The binder, a nanobody, covered a patch of strands, loops and a short helical stretch on a head-tail adaptor protein, a surface mixing aromatic, aliphatic and charged side chains. All structures and outcomes here were computed, with a prediction rather than an assay deciding each comparison.

Target sequence: MREYTFSEIVELIRVDEATGEETQRRSYAEIASVRGSETYQAMTVGLKPELMIVLPDWYDDYHGEKRLIYSGNEYRVLRAYKTEDLRAELTVYRLRPGVSDSDTFL

Starting nanobody: QVQLVESGGGLVQVGGSLRLSCVVSGSTFDGAAIGWYRQAPGKRREMVADILDPSNTFYAGSVKGRFTISRDNAKKTSYLQMNNVKPEDTGVYYCRLLRSGVYWGQGTQVTVSS

The two are predicted to dock like this:
Amino acid sequence: MREYTFSEIVELIRVDEATGEETQRRSYAEIASVRGSETYQAMTVGLKPELMIVLPDWYDDYHGEKRLIYSGNEYRVLRAYKTEDLRAELTVYRLRPGVSDSDTFL
Amino acid sequence: QVQLVESGGGLVQVGGSLRLSCVVSGSTFDGAAIGWYRQAPGKRREMVADILDPSNTFYAGSVKGRFTISRDNAKKTSYLQMNNVKPEDTGVYYCRLLRSGVYWGQGTQVTVSS
Repeated sequence: MREYTFSEIVELIRVDEATGEETQRRSYAEIASVRGSETYQAMTVGLKPELMIVLPDWYDDYHGEKRLIYSGNEYRVLRAYKTEDLRAELTVYRLRPGVSDSDTFL
Repeated sequence: QVQLVESGGGLVQVGGSLRLSCVVSGSTFDGAAIGWYRQAPGKRREMVADILDPSNTFYAGSVKGRFTISRDNAKKTSYLQMNNVKPEDTGVYYCRLLRSGVYWGQGTQVTVSS
């Protein structure tokens, strides 16, 4: 049975393009393993995917944010996938030393 | 079958107070997060407040200090106490139960008149 508890909390970060102001929005989440194919793809561009973060509802709990905070660490969203059950699966990574954000805009 | 029924909506004057209730049936309530969301016309539904237990509650910045969420696990009920209401609080208020899935109530209209 595919039961999630959604017992973790993440802060999703949106940046206002005009002002540069950051706002945060909380969501419950479940932490899962990164899929093998996503790991391989990310590493070809110098990214080290760390987690898959599952949000309860694609439409209500994910607004396309590209950054989030989990457990005190900031992550970037590599991929966002809407499941058949309308959950949001976010594959996330932290920037490694020496890898710039411009290398991750693909 | 899981059912959520909101009540307590209506017309309230700016600066006034209103209390919403959400009764849950057909599901385990203990250990499940319950939240209140609102939707104004032409806008996205947004989280207002959420509670897992008394030590794990949080609020949207726009309502912090004015709204209080609570739950009574014995009655499978969540309450949203709305104080010092503002015109921007107008909208349909929904409760959401988060367990293995996401469950919504039908919504209750809150209208703040000046």

Residues were numbered sequentially along each chain, not by an antibody scheme. Each substitution was made in the nanobody and compared with the current lead, initially the starting design.

## Step 1: Asp50Leu

The binder was altered by changing aspartate 50 to leucine. This CDR2 aspartate had hydrogen-bonded to the target's Tyr28 and rested against it. The predicted grip on the target loosened, and the substitution was dropped. The variant could not be placed reliably, so the cause was uncertain, but a bulkier, nonpolar side chain may have fitted poorly beside the tyrosine.

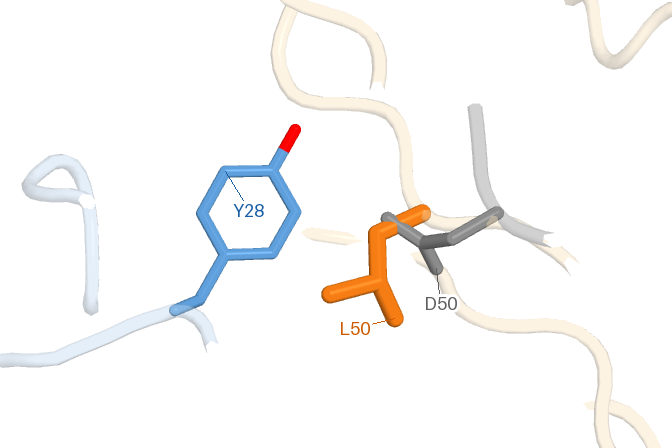
Aspartate 50 to leucine near target Tyr28, with the old side chain in gray, the new one in orange and target residues in blue. Each close-up shows one of several predicted models, with close polar atoms joined by dashes; the description keeps to bonds found in a majority of the models.

## Step 2: Asp50Tyr

The next variant changed the same aspartate 50 to tyrosine, setting a ring where the carboxylate had met target Tyr28. Its predicted binding was judged worse, and the lead stood. Again no dependable pose emerged. Tyrosine can hydrogen-bond, so limited room seemed a likelier explanation than polarity alone.

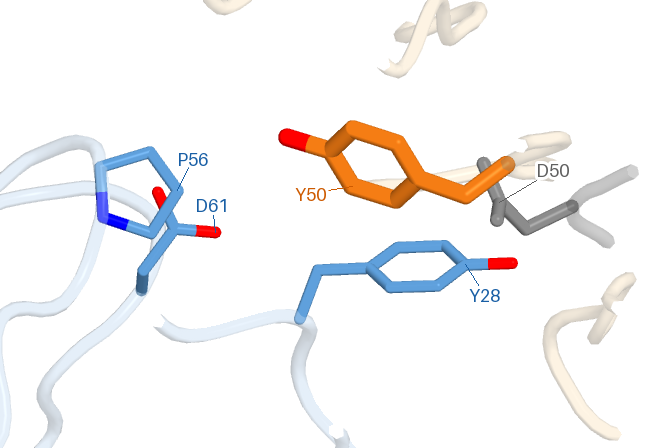
Aspartate 50 to tyrosine, with target Tyr28, Pro56 and Asp61.

## Step 3: Arg96Pro

In CDR3, arginine 96 was changed to proline. The arginine had formed a salt bridge with the target's Asp61. The mutant was expected to bind far less avidly than the current lead and was discarded. Its docking was uncertain. Proline removed the positive charge and restricted the backbone, and either could have been costly.

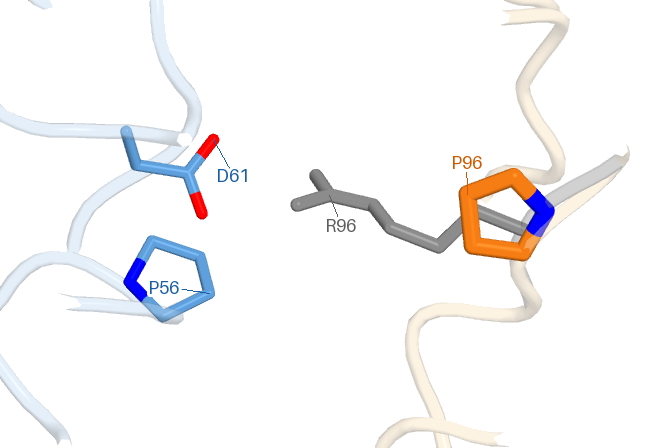
Arginine 96 to proline, laid onto the earlier design's pose, with target Pro56 and Asp61.

## Step 4: Arg96Leu

Changing arginine 96 to leucine offered target Asp61 a hydrocarbon in place of its charged partner. The modelled grip loosened greatly, and the arginine stayed. No trustworthy complex was obtained. Since leucine lacks proline's backbone constraint, the lost salt bridge was the likelier common cause.

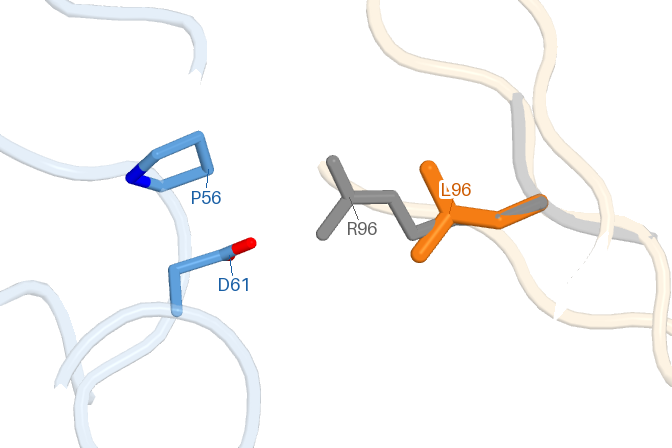
Arginine 96 to leucine, laid onto the earlier design's pose, with target Pro56 and Asp61.

## Step 5: Phe58Ile

A CDR2 variant changed phenylalanine 58 to isoleucine. The ring had lain against the target's Ile9, Arg26 and Tyr28. Predicted binding was judged far better, and this variant became the current lead.

Isoleucine kept those partners and added target Ser27. Nearby, binder Leu52 reached target Ser7, and the backbones of binder Asp50 and Asn56 hydrogen-bonded to Tyr28. Asp50 gave up its side-chain bond to that tyrosine, and binder Ser100 left target Glu3. The branched side chain probably let CDR2 settle more closely along the target's strands.

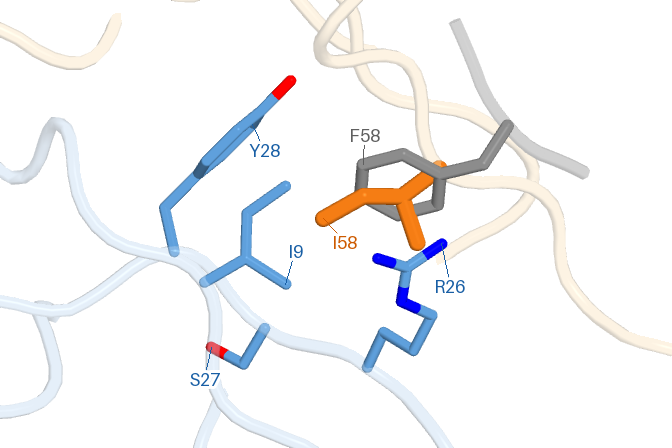
Phenylalanine 58 to isoleucine, with target Ile9, Arg26, Ser27 and Tyr28.

## Step 6: Ile51Val

Isoleucine 51, a CDR2 residue that only grazed target Tyr28, was shortened to valine. The mutant was expected to bind more avidly and became the current lead, with Ile58 retained. Valine was just as peripheral, but binder Ser100 regained its contact with target Glu3. The local contacts did not explain the gain, which may have reflected a small shift in how the nanobody sat.

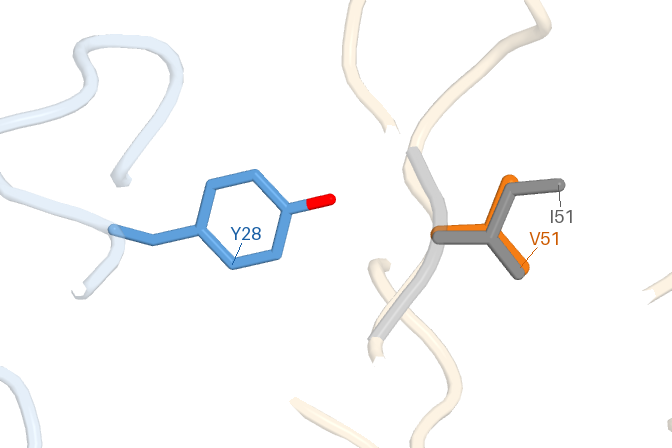
Isoleucine 51 to valine, with target Tyr28.

## Step 7: Leu52Val

The binder was next altered by changing leucine 52 to valine. This CDR2 leucine had touched target Ser7 and Tyr28, with its backbone hydrogen-bonded to the latter. The predicted grip weakened, and the substitution was set aside. Valine preserved the interactions with Tyr28 but lost Ser7, suggesting that it was too short to span the site.

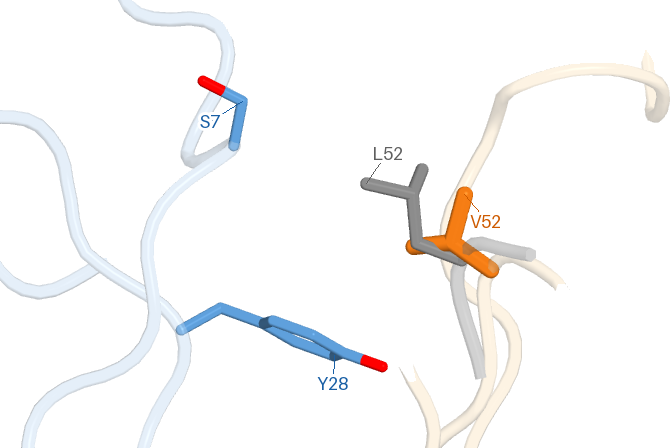
Leucine 52 to valine, with target Ser7 and Tyr28.

## Step 8: Ser100Gly

In CDR3, serine 100 was changed to glycine. The serine had rested on target Glu3 while its backbone hydrogen-bonded to target Arg87. Computed binding was judged worse, so serine remained. The bond to Arg87 survived, but the Glu3 contact disappeared. That loss, perhaps with added loop flexibility, probably accounted for the decline.

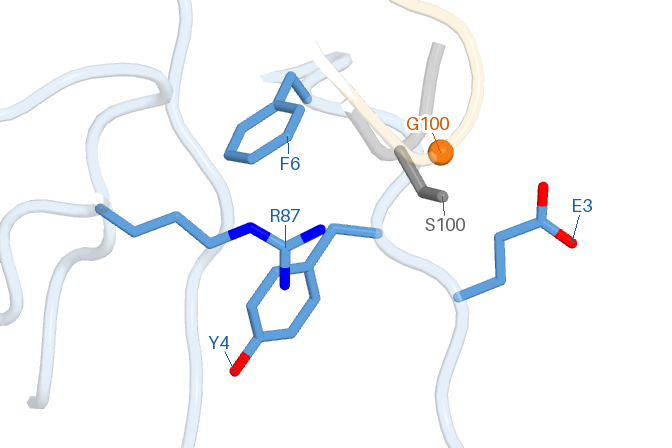
Serine 100 to glycine, with target Glu3, Tyr4, Phe6 and Arg87.

## Step 9: Ser100Leu

Changing serine 100 to leucine enlarged the side chain beside target Glu3 and Arg87. This mutant was expected to bind much less avidly and was not kept. Both the Glu3 contact and the backbone bond to Arg87 persisted, so the contacts did not explain the drop. A bulky hydrocarbon may have suited these charged neighbors less well than a small hydroxyl-bearing group.

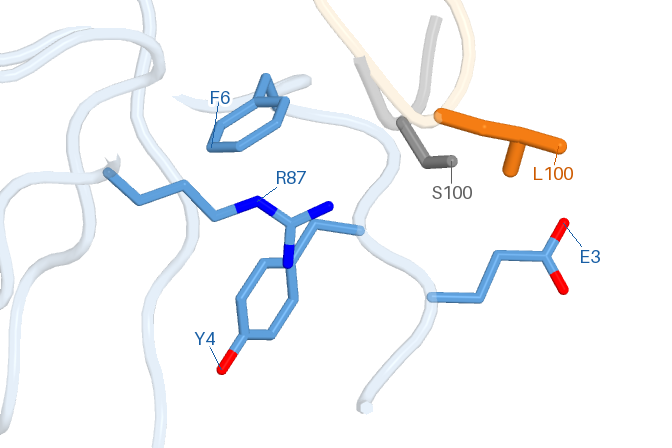
Serine 100 to leucine, with target Glu3, Tyr4, Phe6 and Arg87.

## Step 10: Asp50Ala

The binder was altered by changing aspartate 50 to alanine. In the current lead, this residue lay against target Tyr28 and hydrogen-bonded to it through the backbone. The modelled grip stayed about as it was, and the lead kept its aspartate.

Alanine maintained both interactions, and binder Tyr37 gained a hydrogen bond to target Asp61. The carboxylate thus appeared dispensable here. Alongside leucine and tyrosine, tried in the starting design, this suggested that compactness mattered more than charge.

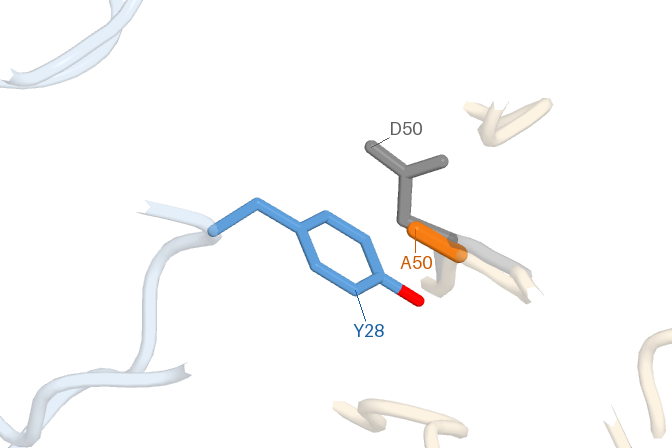
Aspartate 50 to alanine, with target Tyr28.

## Step 11: Arg96Ser

Another variant changed arginine 96 to serine, putting a short polar group in place of the salt bridge to target Asp61. Its predicted binding was judged far worse, and it was discarded. No reliable pose was found. With proline, leucine and serine all faring badly, the position appeared to need arginine's reach and positive charge.

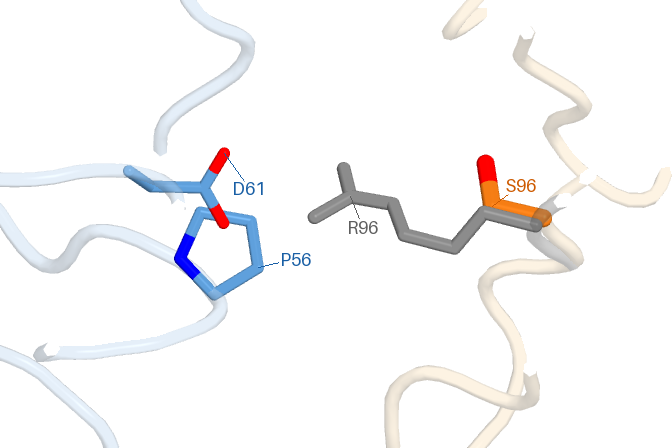
Arginine 96 to serine, laid onto the earlier design's pose, with target Pro56 and Asp61.

## Step 12: Ala33Lys

In CDR1, alanine 33 was changed to lysine. Its methyl group had sat against target Tyr28. The mutant was expected to bind far less avidly, leaving the lead unchanged.

Lysine still touched Tyr28, but binder Asp50 lost both its packing and its backbone bond there, and binder Leu52 exchanged target Ser7 for Ile9. The long, charged side chain probably pushed CDR2 out of position.

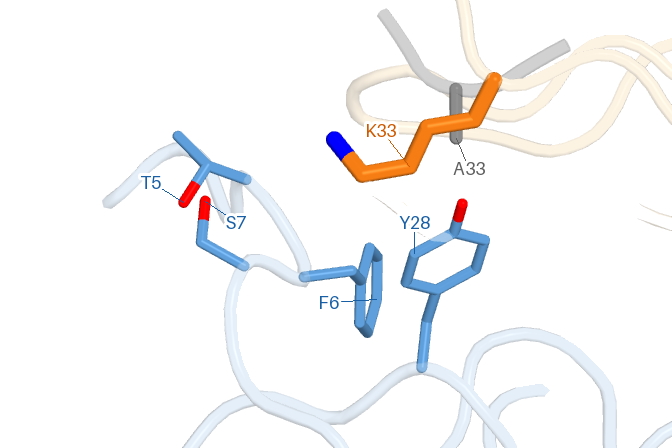
Alanine 33 to lysine, with target Thr5, Phe6, Ser7 and Tyr28.

## Step 13: Asn56Trp

The binder was altered by changing asparagine 56 to tryptophan. This CDR2 asparagine had contacted target Ile9 and made a backbone hydrogen bond to target Tyr28. The predicted grip loosened sharply, and asparagine was retained. The variant had no well-defined placement. The large indole may have crowded the turn or altered the shape that presented its backbone to the target.

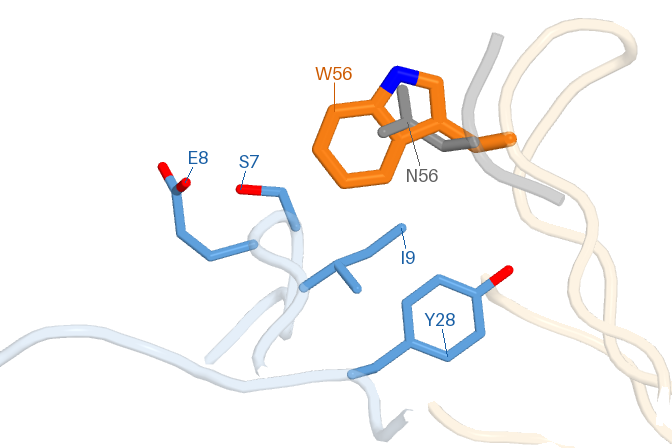
Asparagine 56 to tryptophan, with target Ser7, Glu8, Ile9 and Tyr28.

## Step 14: Val102Thr

Valine 102, a CDR3 residue that brushed target Pro56 and Asp57, was changed to threonine. Modelled binding was judged worse, and valine stayed. Threonine, similar in shape, made the same glancing contacts, so these offered no explanation. Its hydroxyl may have been less suited than a methyl to the nonpolar proline ring.

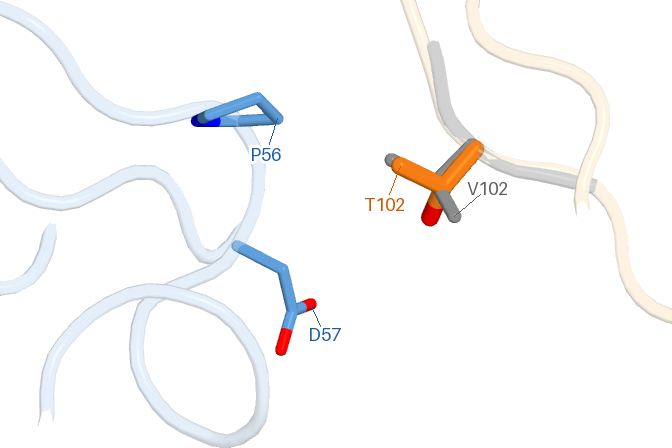
Valine 102 to threonine, with target Pro56 and Asp57.

## Step 15: Ile58Trp

Isoleucine 58, which lay across target Ile9, Arg26, Ser27 and Tyr28, was changed to tryptophan. The mutant was expected to bind about as well as the current lead, which kept its isoleucine.

The interface nevertheless rearranged. Tryptophan lay on target Arg25 and Arg26, while binder Met47 and Asp50 also met Arg26, the aspartate forming a salt bridge. Binder Asp50 and Leu52 lost their backbone bonds to Tyr28, and Leu52 left target Ser7. Gains around the arginines apparently offset losses around the tyrosine.

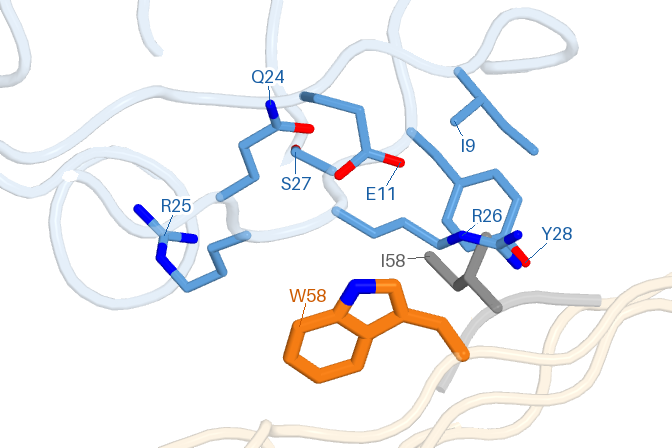
Isoleucine 58 to tryptophan, with target Ile9, Glu11 and Gln24 through Tyr28.

## Step 16: Asn56Tyr

Changing asparagine 56 to tyrosine introduced a phenol where the binder touched target Ile9 and bonded through its backbone to Tyr28. The computed grip became much looser, and the substitution was dropped. As with tryptophan, the pose was unresolved, suggesting that this turn accommodated a compact polar residue better than an aromatic one.

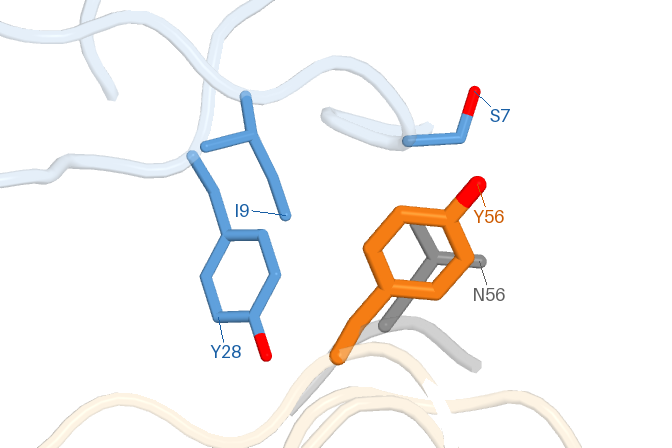
Asparagine 56 to tyrosine, with target Ser7, Ile9 and Tyr28.

## Step 17: Leu52Phe

The next variant changed leucine 52 to phenylalanine. Leucine had bridged target Ser7 and Tyr28, with a backbone bond to the tyrosine. Predicted binding was judged better, and this became the current lead, carrying Val51 and Ile58 forward.

The ring preserved those interactions and reached target Phe6. Binder Asn56 now hydrogen-bonded to the backbone of Ser7 and packed against Tyr28. Binder Arg44 came close to target Arg14, a potentially repulsive pairing. Given the result with valine, greater nonpolar reach toward the target's aromatic residues probably drove the gain.

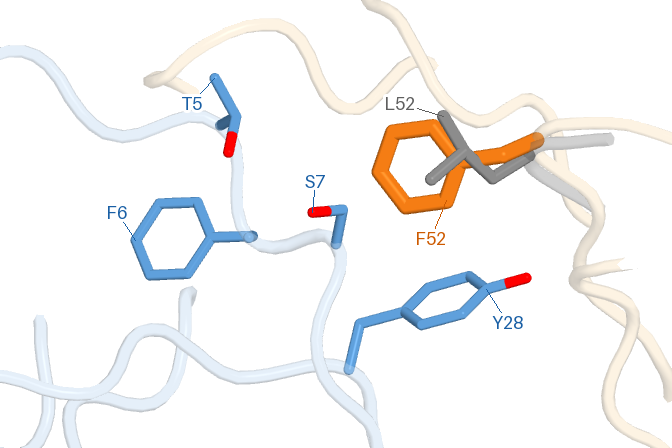
Leucine 52 to phenylalanine, with target Thr5, Phe6, Ser7 and Tyr28.

## Step 18: Leu98Tyr

In CDR3, leucine 98 was changed to tyrosine. The leucine had nestled among target Phe6, Tyr28 and Pro56. The mutant was expected to bind far less avidly and was discarded. It could not be docked with confidence, but a longer, rigid ring with a polar tip may have overfilled this hydrophobic site.

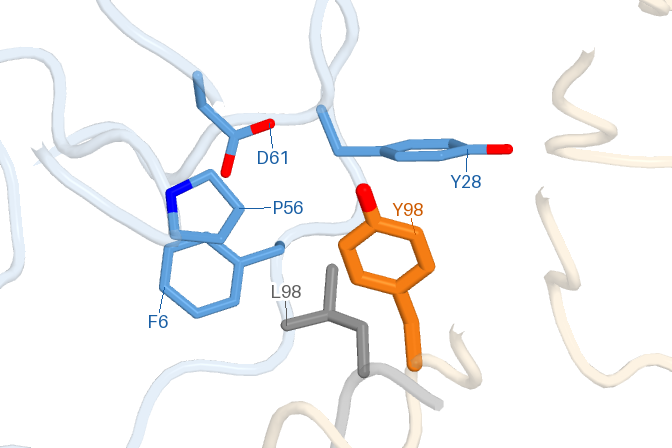
Leucine 98 to tyrosine, with target Phe6, Tyr28, Pro56 and Asp61.

## Step 19: Ile58Trp with Phe52

The binder was again altered by changing isoleucine 58 to tryptophan, now with Phe52 present. Isoleucine still covered target Ile9, Arg26, Ser27 and Tyr28. The predicted grip loosened greatly, and the lead stood.

Tryptophan again moved onto target Arg25 and Arg26, and binder Met47 met Arg26. Binder Asp50 formed a salt bridge with Arg26 and traded its backbone bond to Tyr28 for a side-chain bond. Although binder Arg44 moved away from target Arg14, binder Phe52 lost target Phe6. The rearrangement probably undid the fit that phenylalanine provided, making a previously neutral substitution costly.

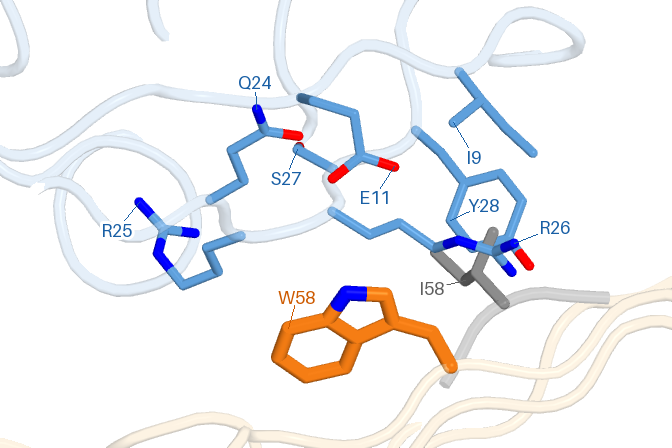
Isoleucine 58 to tryptophan in the Phe52 design, with target Ile9, Glu11 and Gln24 through Tyr28.

## The resulting design

The best design was the lead from step 17, combining phenylalanine 58 to isoleucine, isoleucine 51 to valine and leucine 52 to phenylalanine. It was predicted to bind far better than the starting nanobody, with a confidently modelled interface.

Final sequence: QVQLVESGGGLVQVGGSLRLSCVVSGSTFDGAAIGWYRQAPGKRREMVADVFDPSNTIYAGSVKGRFTISRDNAKKTSYLQMNNVKPEDTGVYYCRLLRSGVYWGQGTQVTVSS

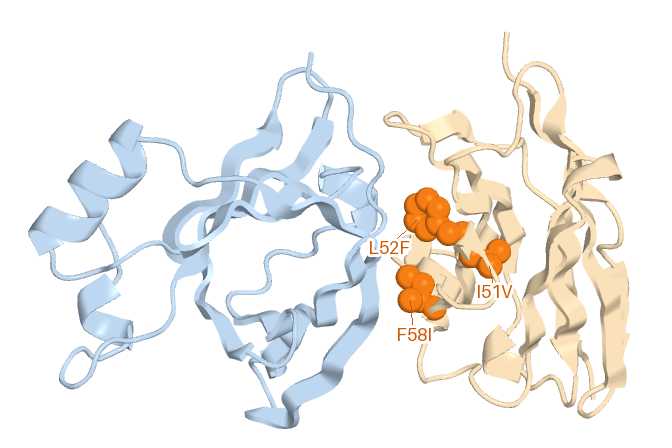
The whole final complex, with the target in pale blue, the binder in pale orange and side chains that differ from the start as orange spheres.

## What the predictions favored

The predictions favored a close fit around target Tyr28 and Phe6. On the binder, that meant an aromatic ring at 52, leucine at 98, and a branched aliphatic residue at 58 lying across target Ile9 and Arg26 through Tyr28. Compact residues at 33, 50 and 56 appeared to let the CDR2 backbone hydrogen-bond to Tyr28. Valine was preferred at the peripheral positions 51 and 102, for less clear reasons.

The target's acidic helical stretch called for positive charge, above all binder Arg96 opposite Asp61. Binder Arg45 paired with target Asp60 and binder Trp104 rested against that same residue, though neither was varied. Position 100 favored serine, which in the final model hydrogen-bonded to target Glu3, Arg87 and the Tyr4 backbone.

The substitutions to avoid, by these predictions, were those that removed the charge at 96, added bulk at 33, 50, 56 or 98, shortened 52, put glycine or leucine at 100, or combined tryptophan at 58 with phenylalanine at 52.